Student: The target is the EthD protein from Hyphomicrobiales: MIVRMAFFRGTIHPGHEQAFEAFVLERLKPMWLRFPGLRDLSIQFERARDDGAPPIPLVLSMRFDDWGALQHALADPIRMESRAVTAELLTLFDGKVEHHVFEA

The starting nanobody, numbered sequentially along its chain, is: QVQLVESGGGLVQAGGSLRLSCAASGSTSIPPYMGWYRQAPGKQRELVAAIFRLGFKYYADSVKGRFTLSRDNAKNTVYLQMNSLKPEDTAVYYCNVGALGPYWGQGTQVTVSS

Co-folded model of the target and the binder:
Amino acid sequence: MIVRMAFFRGTIHPGHEQAFEAFVLERLKPMWLRFPGLRDLSIQFERARDDGAPPIPLVLSMRFDDWGALQHALADPIRMESRAVTAELLTLFDGKVEHHVFEA
Amino acid sequence: QVQLVESGGGLVQAGGSLRLSCAASGSTSIPPYMGWYRQAPGKQRELVAAIFRLGFKYYADSVKGRFTLSRDNAKNTVYLQMNSLKPEDTAVYYCNVGALGPYWGQGTQVTVSS
Repeated sequence: MIVRMAFFRGTIHPGHEQAFEAFVLERLKPMWLRFPGLRDLSIQFERARDDGAPPIPLVLSMRFDDWGALQHALADPIRMESRAVTAELLTLFDGKVEHHVFEA
Repeated sequence: QVQLVESGGGLVQAGGSLRLSCAASGSTSIPPYMGWYRQAPGKQRELVAAIFRLGFKYYADSVKGRFTLSRDNAKNTVYLQMNSLKPEDTAVYYCNVGALGPYWGQGTQVTVSS
């Protein structure tokens, strides 16, 4: 099983947390659900962290059966379409989006 | 810095309508985000409606079907048309462009009488 995770490392602009989360759930989530071969989607918003830990206000996880399924999903036009839409979300965010792939 | 000026508030009977305006000064470019927020006494400021540059619009569940956003790009202004107003809509209404930092205007008072 392969899990691709996106870590939004940084800070949502203060006072705009509701707008950020609404955009994720209402605009981006439907696009992410269209990734071919997707087995599970998890969207998690940070509510607490240890002292000194860098902030990660959003983590999303996409699960696929294997590496081939992941590569097929990443080749689909929905990947680039969702990346373009994410750029609008980042107007409310100061930081970076970093992807990591895990094997389970 | 971009300054935001809210206008169009007032006193209105329940069931009535108001149109709020949000004008951004200090910039000639269209901001990528404009949001309407409201704050009633003793409550936290909450997001009511928002519009993004590519046309996505958000409405809080409490206002869906009653409130409508529109944007006039020539005037760099966003409007919030508020119909079927309820006493629960009573608050100070603020607009914001989502910039980093405390760029909140004075707001415009909306009071809905029963």

Tutor: Every structure and binding effect here is computed, not measured.

Student: What do the binder replacements P31I, P32K and A99R do?

Tutor: In CDR1, P31 has no lasting contact and P32 rests on target T91; A99 in CDR3 grazes target H13 and H16. The calculation favors this mutant, which becomes the parent sequence. Contacts stay essentially the same, leaving the gain unexplained.

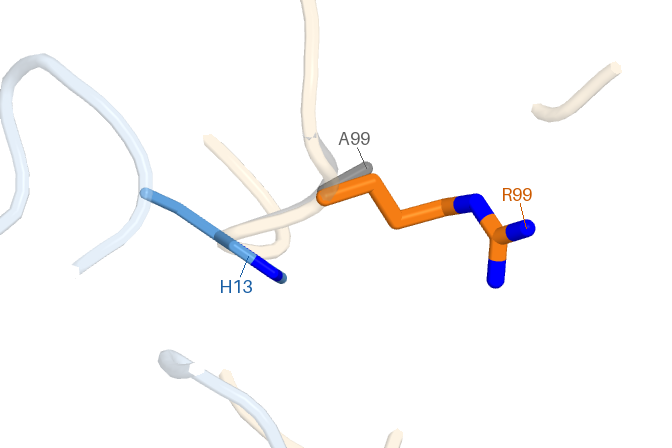
A99R beside target H13, with the old side chain gray, the new one orange and target residues blue. Dashes in these pictures mark polar contacts in a single prediction; some don't hold up in repeat predictions, and the text doesn't count them.

Student: What about S29F?

Tutor: S29 in CDR1 makes no stable contact. The calculation is indifferent, so serine stays. Phenylalanine does not engage the target either.

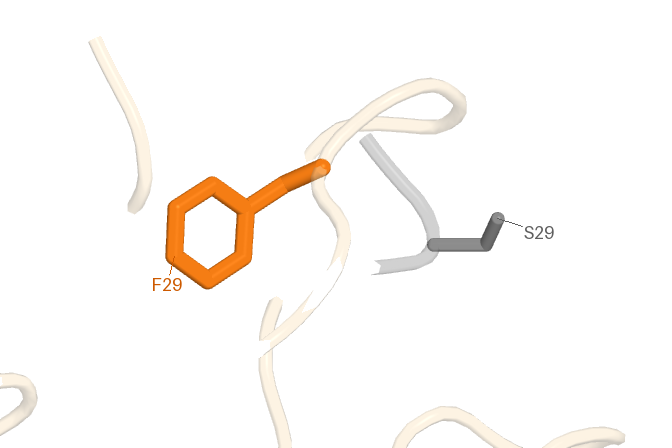
S29F, with no target residue close enough to draw.

Student: And Y33P with R53L?

Tutor: Y33 in CDR1 lies against target A19 and L92, while R53 in CDR2 brushes target E88. The pair is disfavored. P33 only grazes target T91, and the L53 backbone hydrogen-bonds to E88. The binder shifts, its Y58 taking over target Q18 and A19 from framework L47. Losing the tyrosine's packing may contribute.

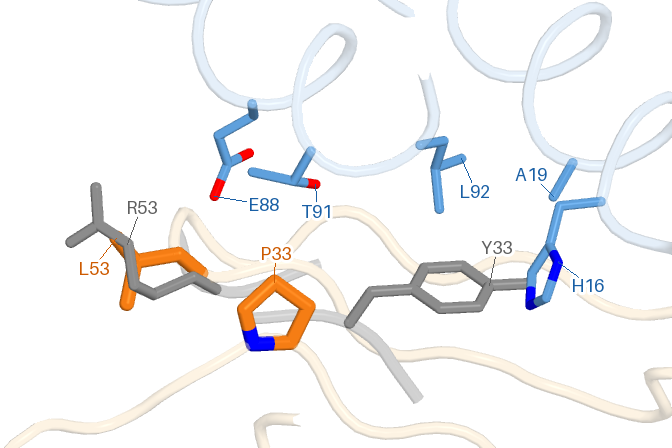
Y33P and R53L with target A19, E88, T91 and L92.

Student: Suppose we combine T28N, R53L and P102E?

Tutor: T28 in CDR1 and P102 in CDR3 have no regular partner, and R53 skims target E88. This mutant is disfavored. L53 makes a backbone hydrogen bond to E88 and the other two stay unengaged, so the contacts offer no explanation.

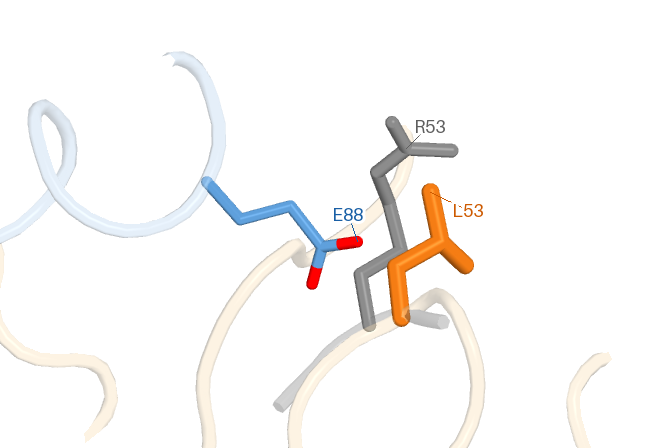
R53L beside target E88.

Student: And just R53L and P102E?

Tutor: Again, only R53 reaches the target, lightly, at E88. The calculation strongly disfavors the pair. No reliable bound arrangement emerges, so there are no new contacts to interpret.

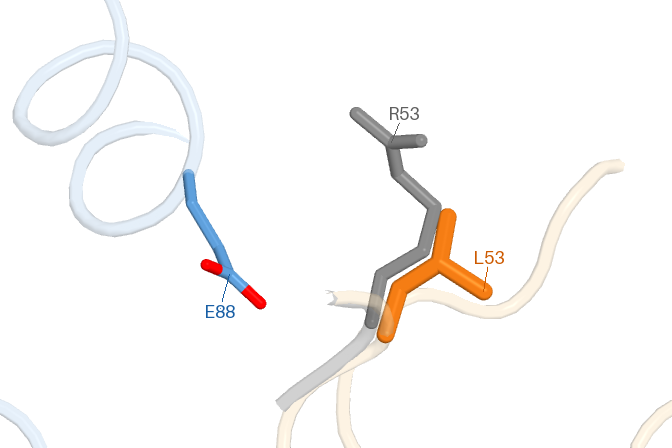
R53L near target E88.

Student: How do G98L and R99L fare?

Tutor: In CDR3, the G98 backbone hydrogen-bonds to target H13, and R99 grazes target H13 and H16. The mutant is heavily disfavored and cannot be placed with confidence. Trading flexible glycine and charged arginine for leucines may reshape the loop.

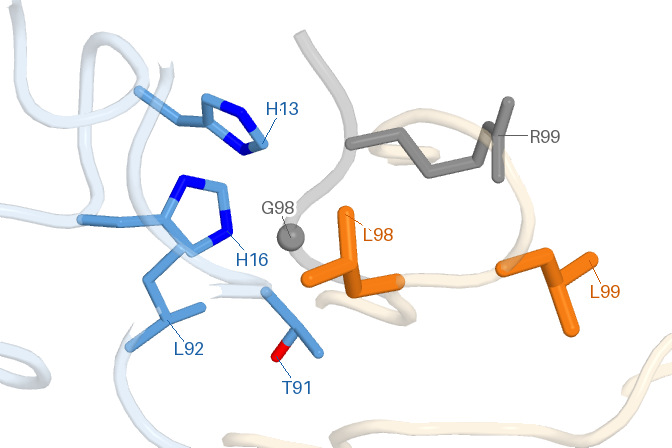
G98L and R99L with target H13, H16, T91 and L92.

Student: What about N96S with G98S?

Tutor: N96 in CDR3 lies against target H16 and hydrogen-bonds to it; G98 bonds to target H13. The calculation disfavors these replacements. The serines keep hydrogen bonds to those histidines, and S98 also touches H16 and bonds to the target T91 backbone. However, binder Y37 and L100 lose their packing on the histidines, which may outweigh the additions.

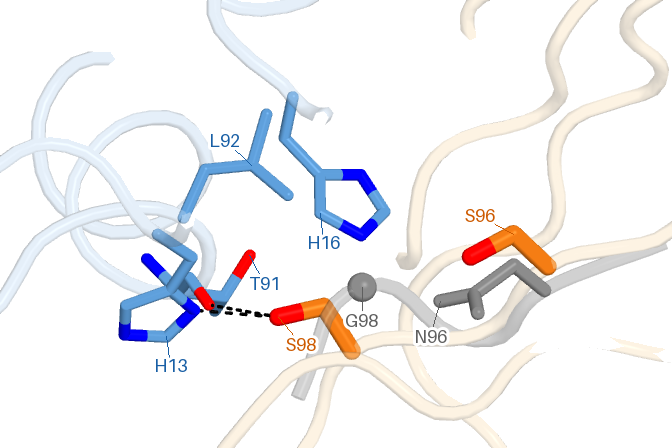
N96S and G98S with target H13, H16 and T91.

Student: And F52R with R53N?

Tutor: F52 in CDR2 nestles among target F23, E88 and L92, while R53 brushes E88. This pair is strongly disfavored, with no dependable model of the complex. A charged side chain probably suits that largely nonpolar patch poorly, though the replacements are not separated.

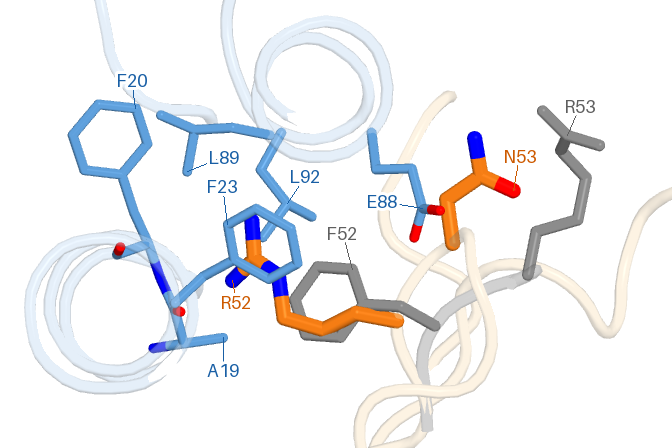
F52R and R53N laid onto the parent's pose, near target F23, E88 and L92.

Student: What does P102E do alone?

Tutor: P102 has no lasting target contact, yet replacing it is strongly disfavored, and the binder's placement becomes uncertain. Proline may hold CDR3 in shape, or the added charge may be unwelcome. This replacement could therefore account for both earlier losses that include it.

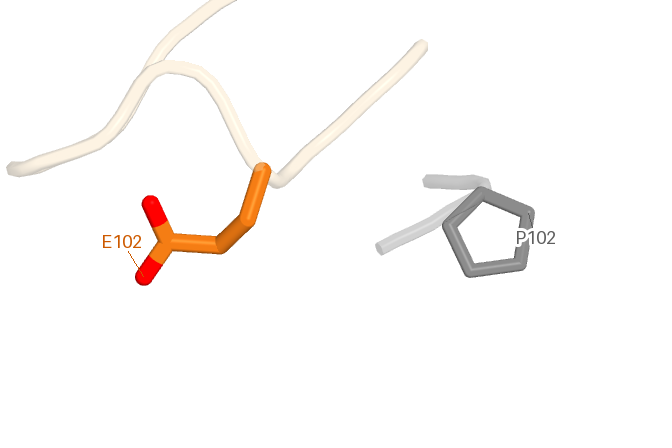
P102E laid onto the parent's pose, with no target residue close enough to draw.

Student: And Y33D?

Tutor: Y33 covers target A19 and L92. The calculation disfavors aspartate here. D33 finds no steady partner, and despite new contacts elsewhere, binder F52 slips off target E88 and L92, while binder Y37 loses its packing on target H16. A carboxylate is probably a poor match for this nonpolar surface.

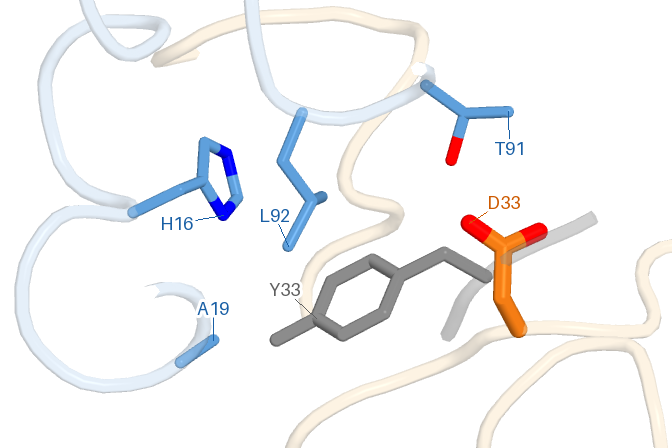
Y33D with target H16, A19, T91 and L92.

Student: What happens with Y33P and G98I?

Tutor: Y33 rests on target A19 and L92, and the G98 backbone bonds to target H13. This mutant is favored and becomes the parent sequence. P33 now sits against target T91, and I98 against L92. The binder shifts: its L47 moves from target Q18 and A19 to H16, its Y58 hydrogen-bonds to Q18, and its F56 reaches target A22. Isoleucine plausibly covers surface that the tyrosine vacates, which would explain why Y33P fares differently here than with R53L.

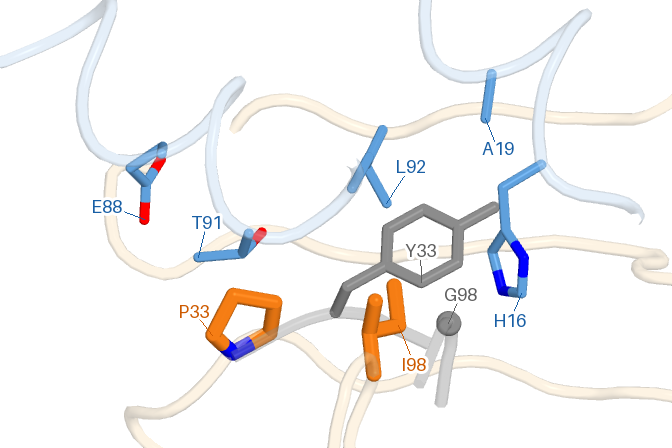
Y33P and G98I with target H16, A19, T91 and L92.

Student: How about F52W and L54F?

Tutor: In CDR2, F52 contacts target F23, E88 and L92; L54 touches target V85 and E88, with a backbone hydrogen bond to E88. The larger rings are disfavored. W52 keeps its partners and adds hydrogen bonds to target T91 and the E88 backbone, but F54 loses V85, and binder L47 and F56 lose target H16 and A22, respectively. The extra bulk may disturb the wider fit.

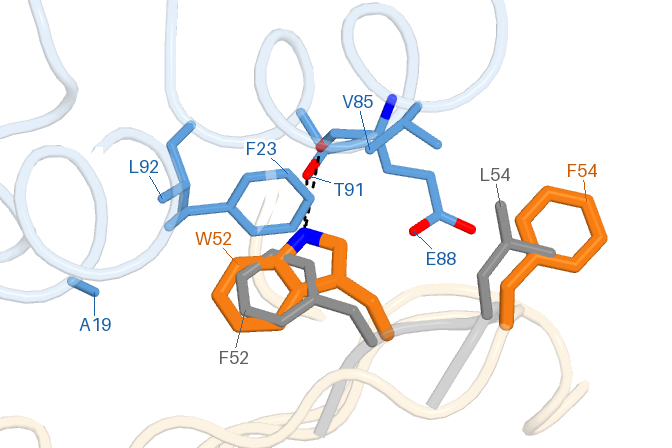
F52W and L54F with target F23, V85, E88, T91 and L92.

Student: And R53L, L54G and R99M together?

Tutor: The R53 and L54 backbones bond to target E88, and L54 leans on target V85 and E88. In this parent sequence, R99 touches target H13 and T91, bonds to the target F93 backbone and forms a salt bridge with target D94. The calculation strongly disfavors the mutant and gives no trustworthy complex. Methionine cannot form that salt bridge and glycine lacks leucine's packing, so either loss could matter.

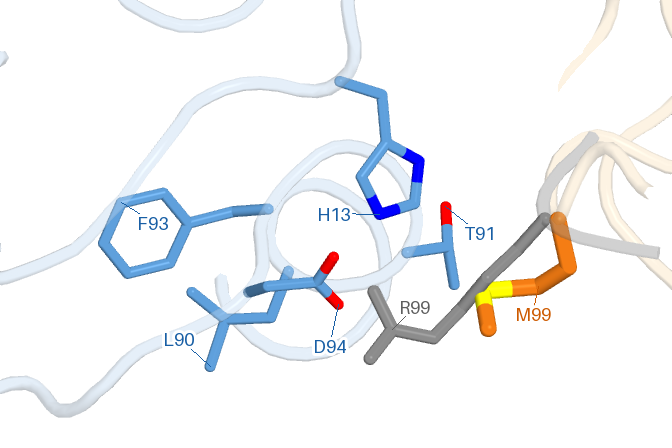
R99M with target H13, T91, F93 and D94.

Student: What about F52D with F56L?

Tutor: F52 meets target F23, E88 and L92, while F56, also in CDR2, spans target A22, F23, E26 and R27. The pair is heavily disfavored, with no convincing placement. Removing both rings and putting an acid near E88 probably undermines the hydrophobic center of the interface.

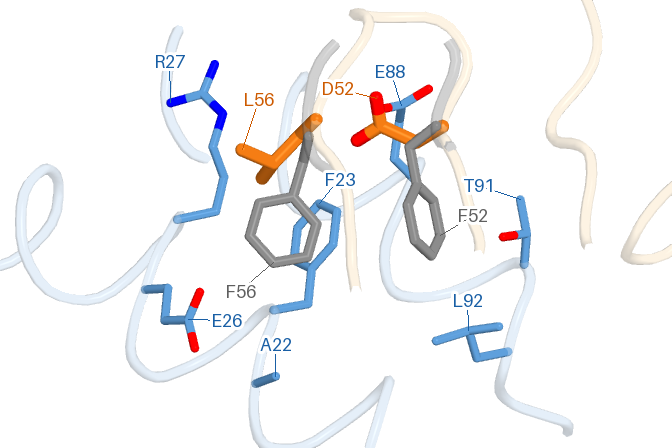
F52D and F56L laid onto the parent's pose, near target F23, E26, R27, E88 and L92.

Student: And L54S, Y58D and I98L?

Tutor: L54 contacts target V85 and E88, and I98 target L92. Y58 in CDR2 lies along target Q18, A19 and A22, hydrogen-bonding to Q18. This mutant is strongly disfavored, and its contacts cannot be modelled reliably. Short polar side chains at 54 and 58 likely sacrifice packing, though no single replacement can be blamed.

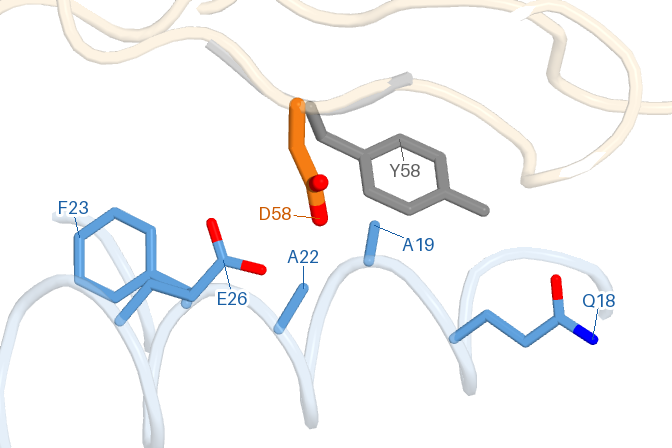
Y58D laid onto the parent's pose, near target Q18, A19 and A22.

Student: What do R53L and L100Q do?

Tutor: R53 bonds through its backbone to target E88, and L100 in CDR3 now has no stable contact. The calculation favors the pair, and both join the parent sequence. L53 keeps the bond, which needs no arginine side chain, and Q100 stays unengaged. The contacts do not reveal which replacement helps, or why.

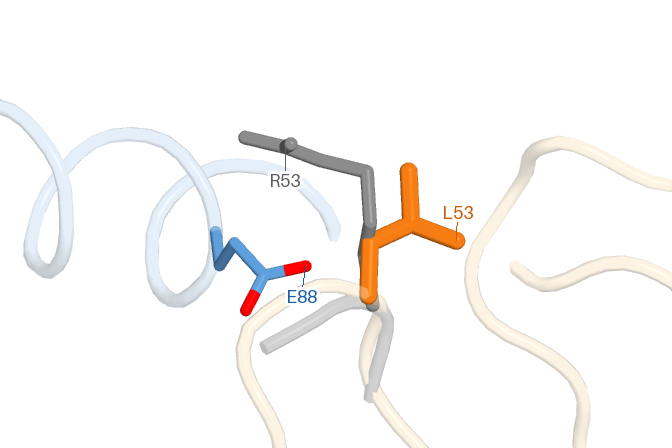
R53L next to target E88.

Student: And K57T?

Tutor: K57 in CDR2 has no regular target partner. The replacement is favored and carried forward. T57 has none either, but binder L54 gains a backbone hydrogen bond to target R27 and contact with target A84. Threonine may help indirectly by adjusting the loop's shape.

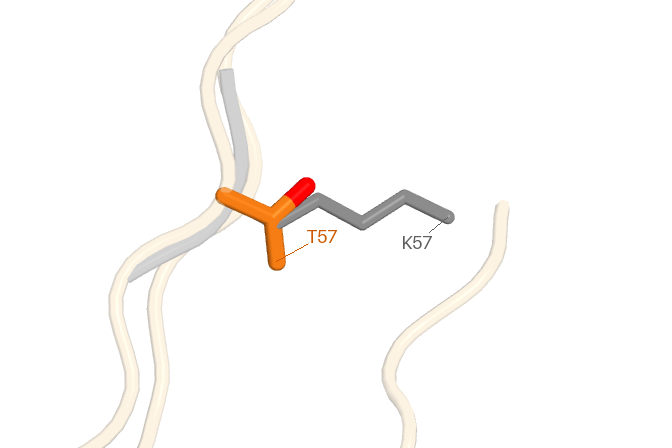
K57T, with no target residue close enough to draw.

Student: Which design comes out best overall?

Tutor: The one carrying P31I, P32K, Y33P, R53L, K57T, G98I, A99R and L100Q, which the calculation strongly favors over the start: QVQLVESGGGLVQAGGSLRLSCAASGSTSIIKPMGWYRQAPGKQRELVAAIFLLGFTYYADSVKGRFTLSRDNAKNTVYLQMNSLKPEDTAVYYCNVIRQGPYWGQGTQVTVSS

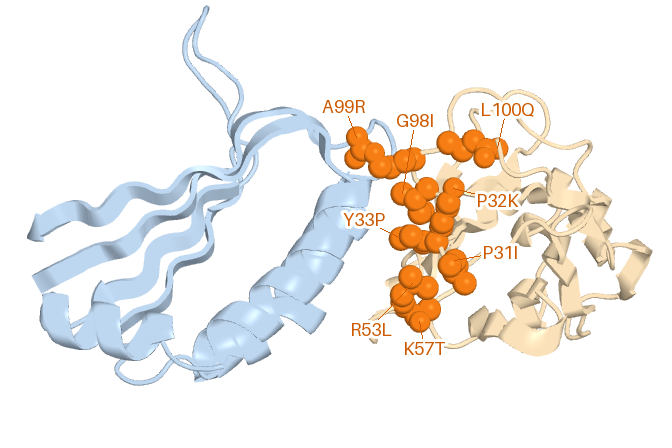
The final complex, with the target pale blue, the binder pale orange and side chains that differ from the start as orange spheres.

Student: So what does this target want from a binder?

Tutor: The predictions favor nonpolar and aromatic side chains against its helices: binder F52 on target F23, E88 and L92, F56 on target A22, F23, E26 and R27, L54 on target A84 and V85, and Y58 on target Q18, A19 and A22. Binder P33 and I98 are favored as a pair and end up against target T91.

Polar contacts surround that core. The binder backbone at 53 and 54 bonds to target E88, framework Y37 bonds to target H16, and framework K64 pairs with target E26. Binder R99 supplies a long, positive side chain that reaches target D94 and the nearby backbone.

The predictions argue against glutamate at binder position 102 and against removing Y33 without compensating packing. Combinations that put charge at 52, shrink 54, 56 or 58, enlarge 52 and 54 together, or remove R99 are also disfavored, and extra hydrogen bonds do not appear to make up for lost packing.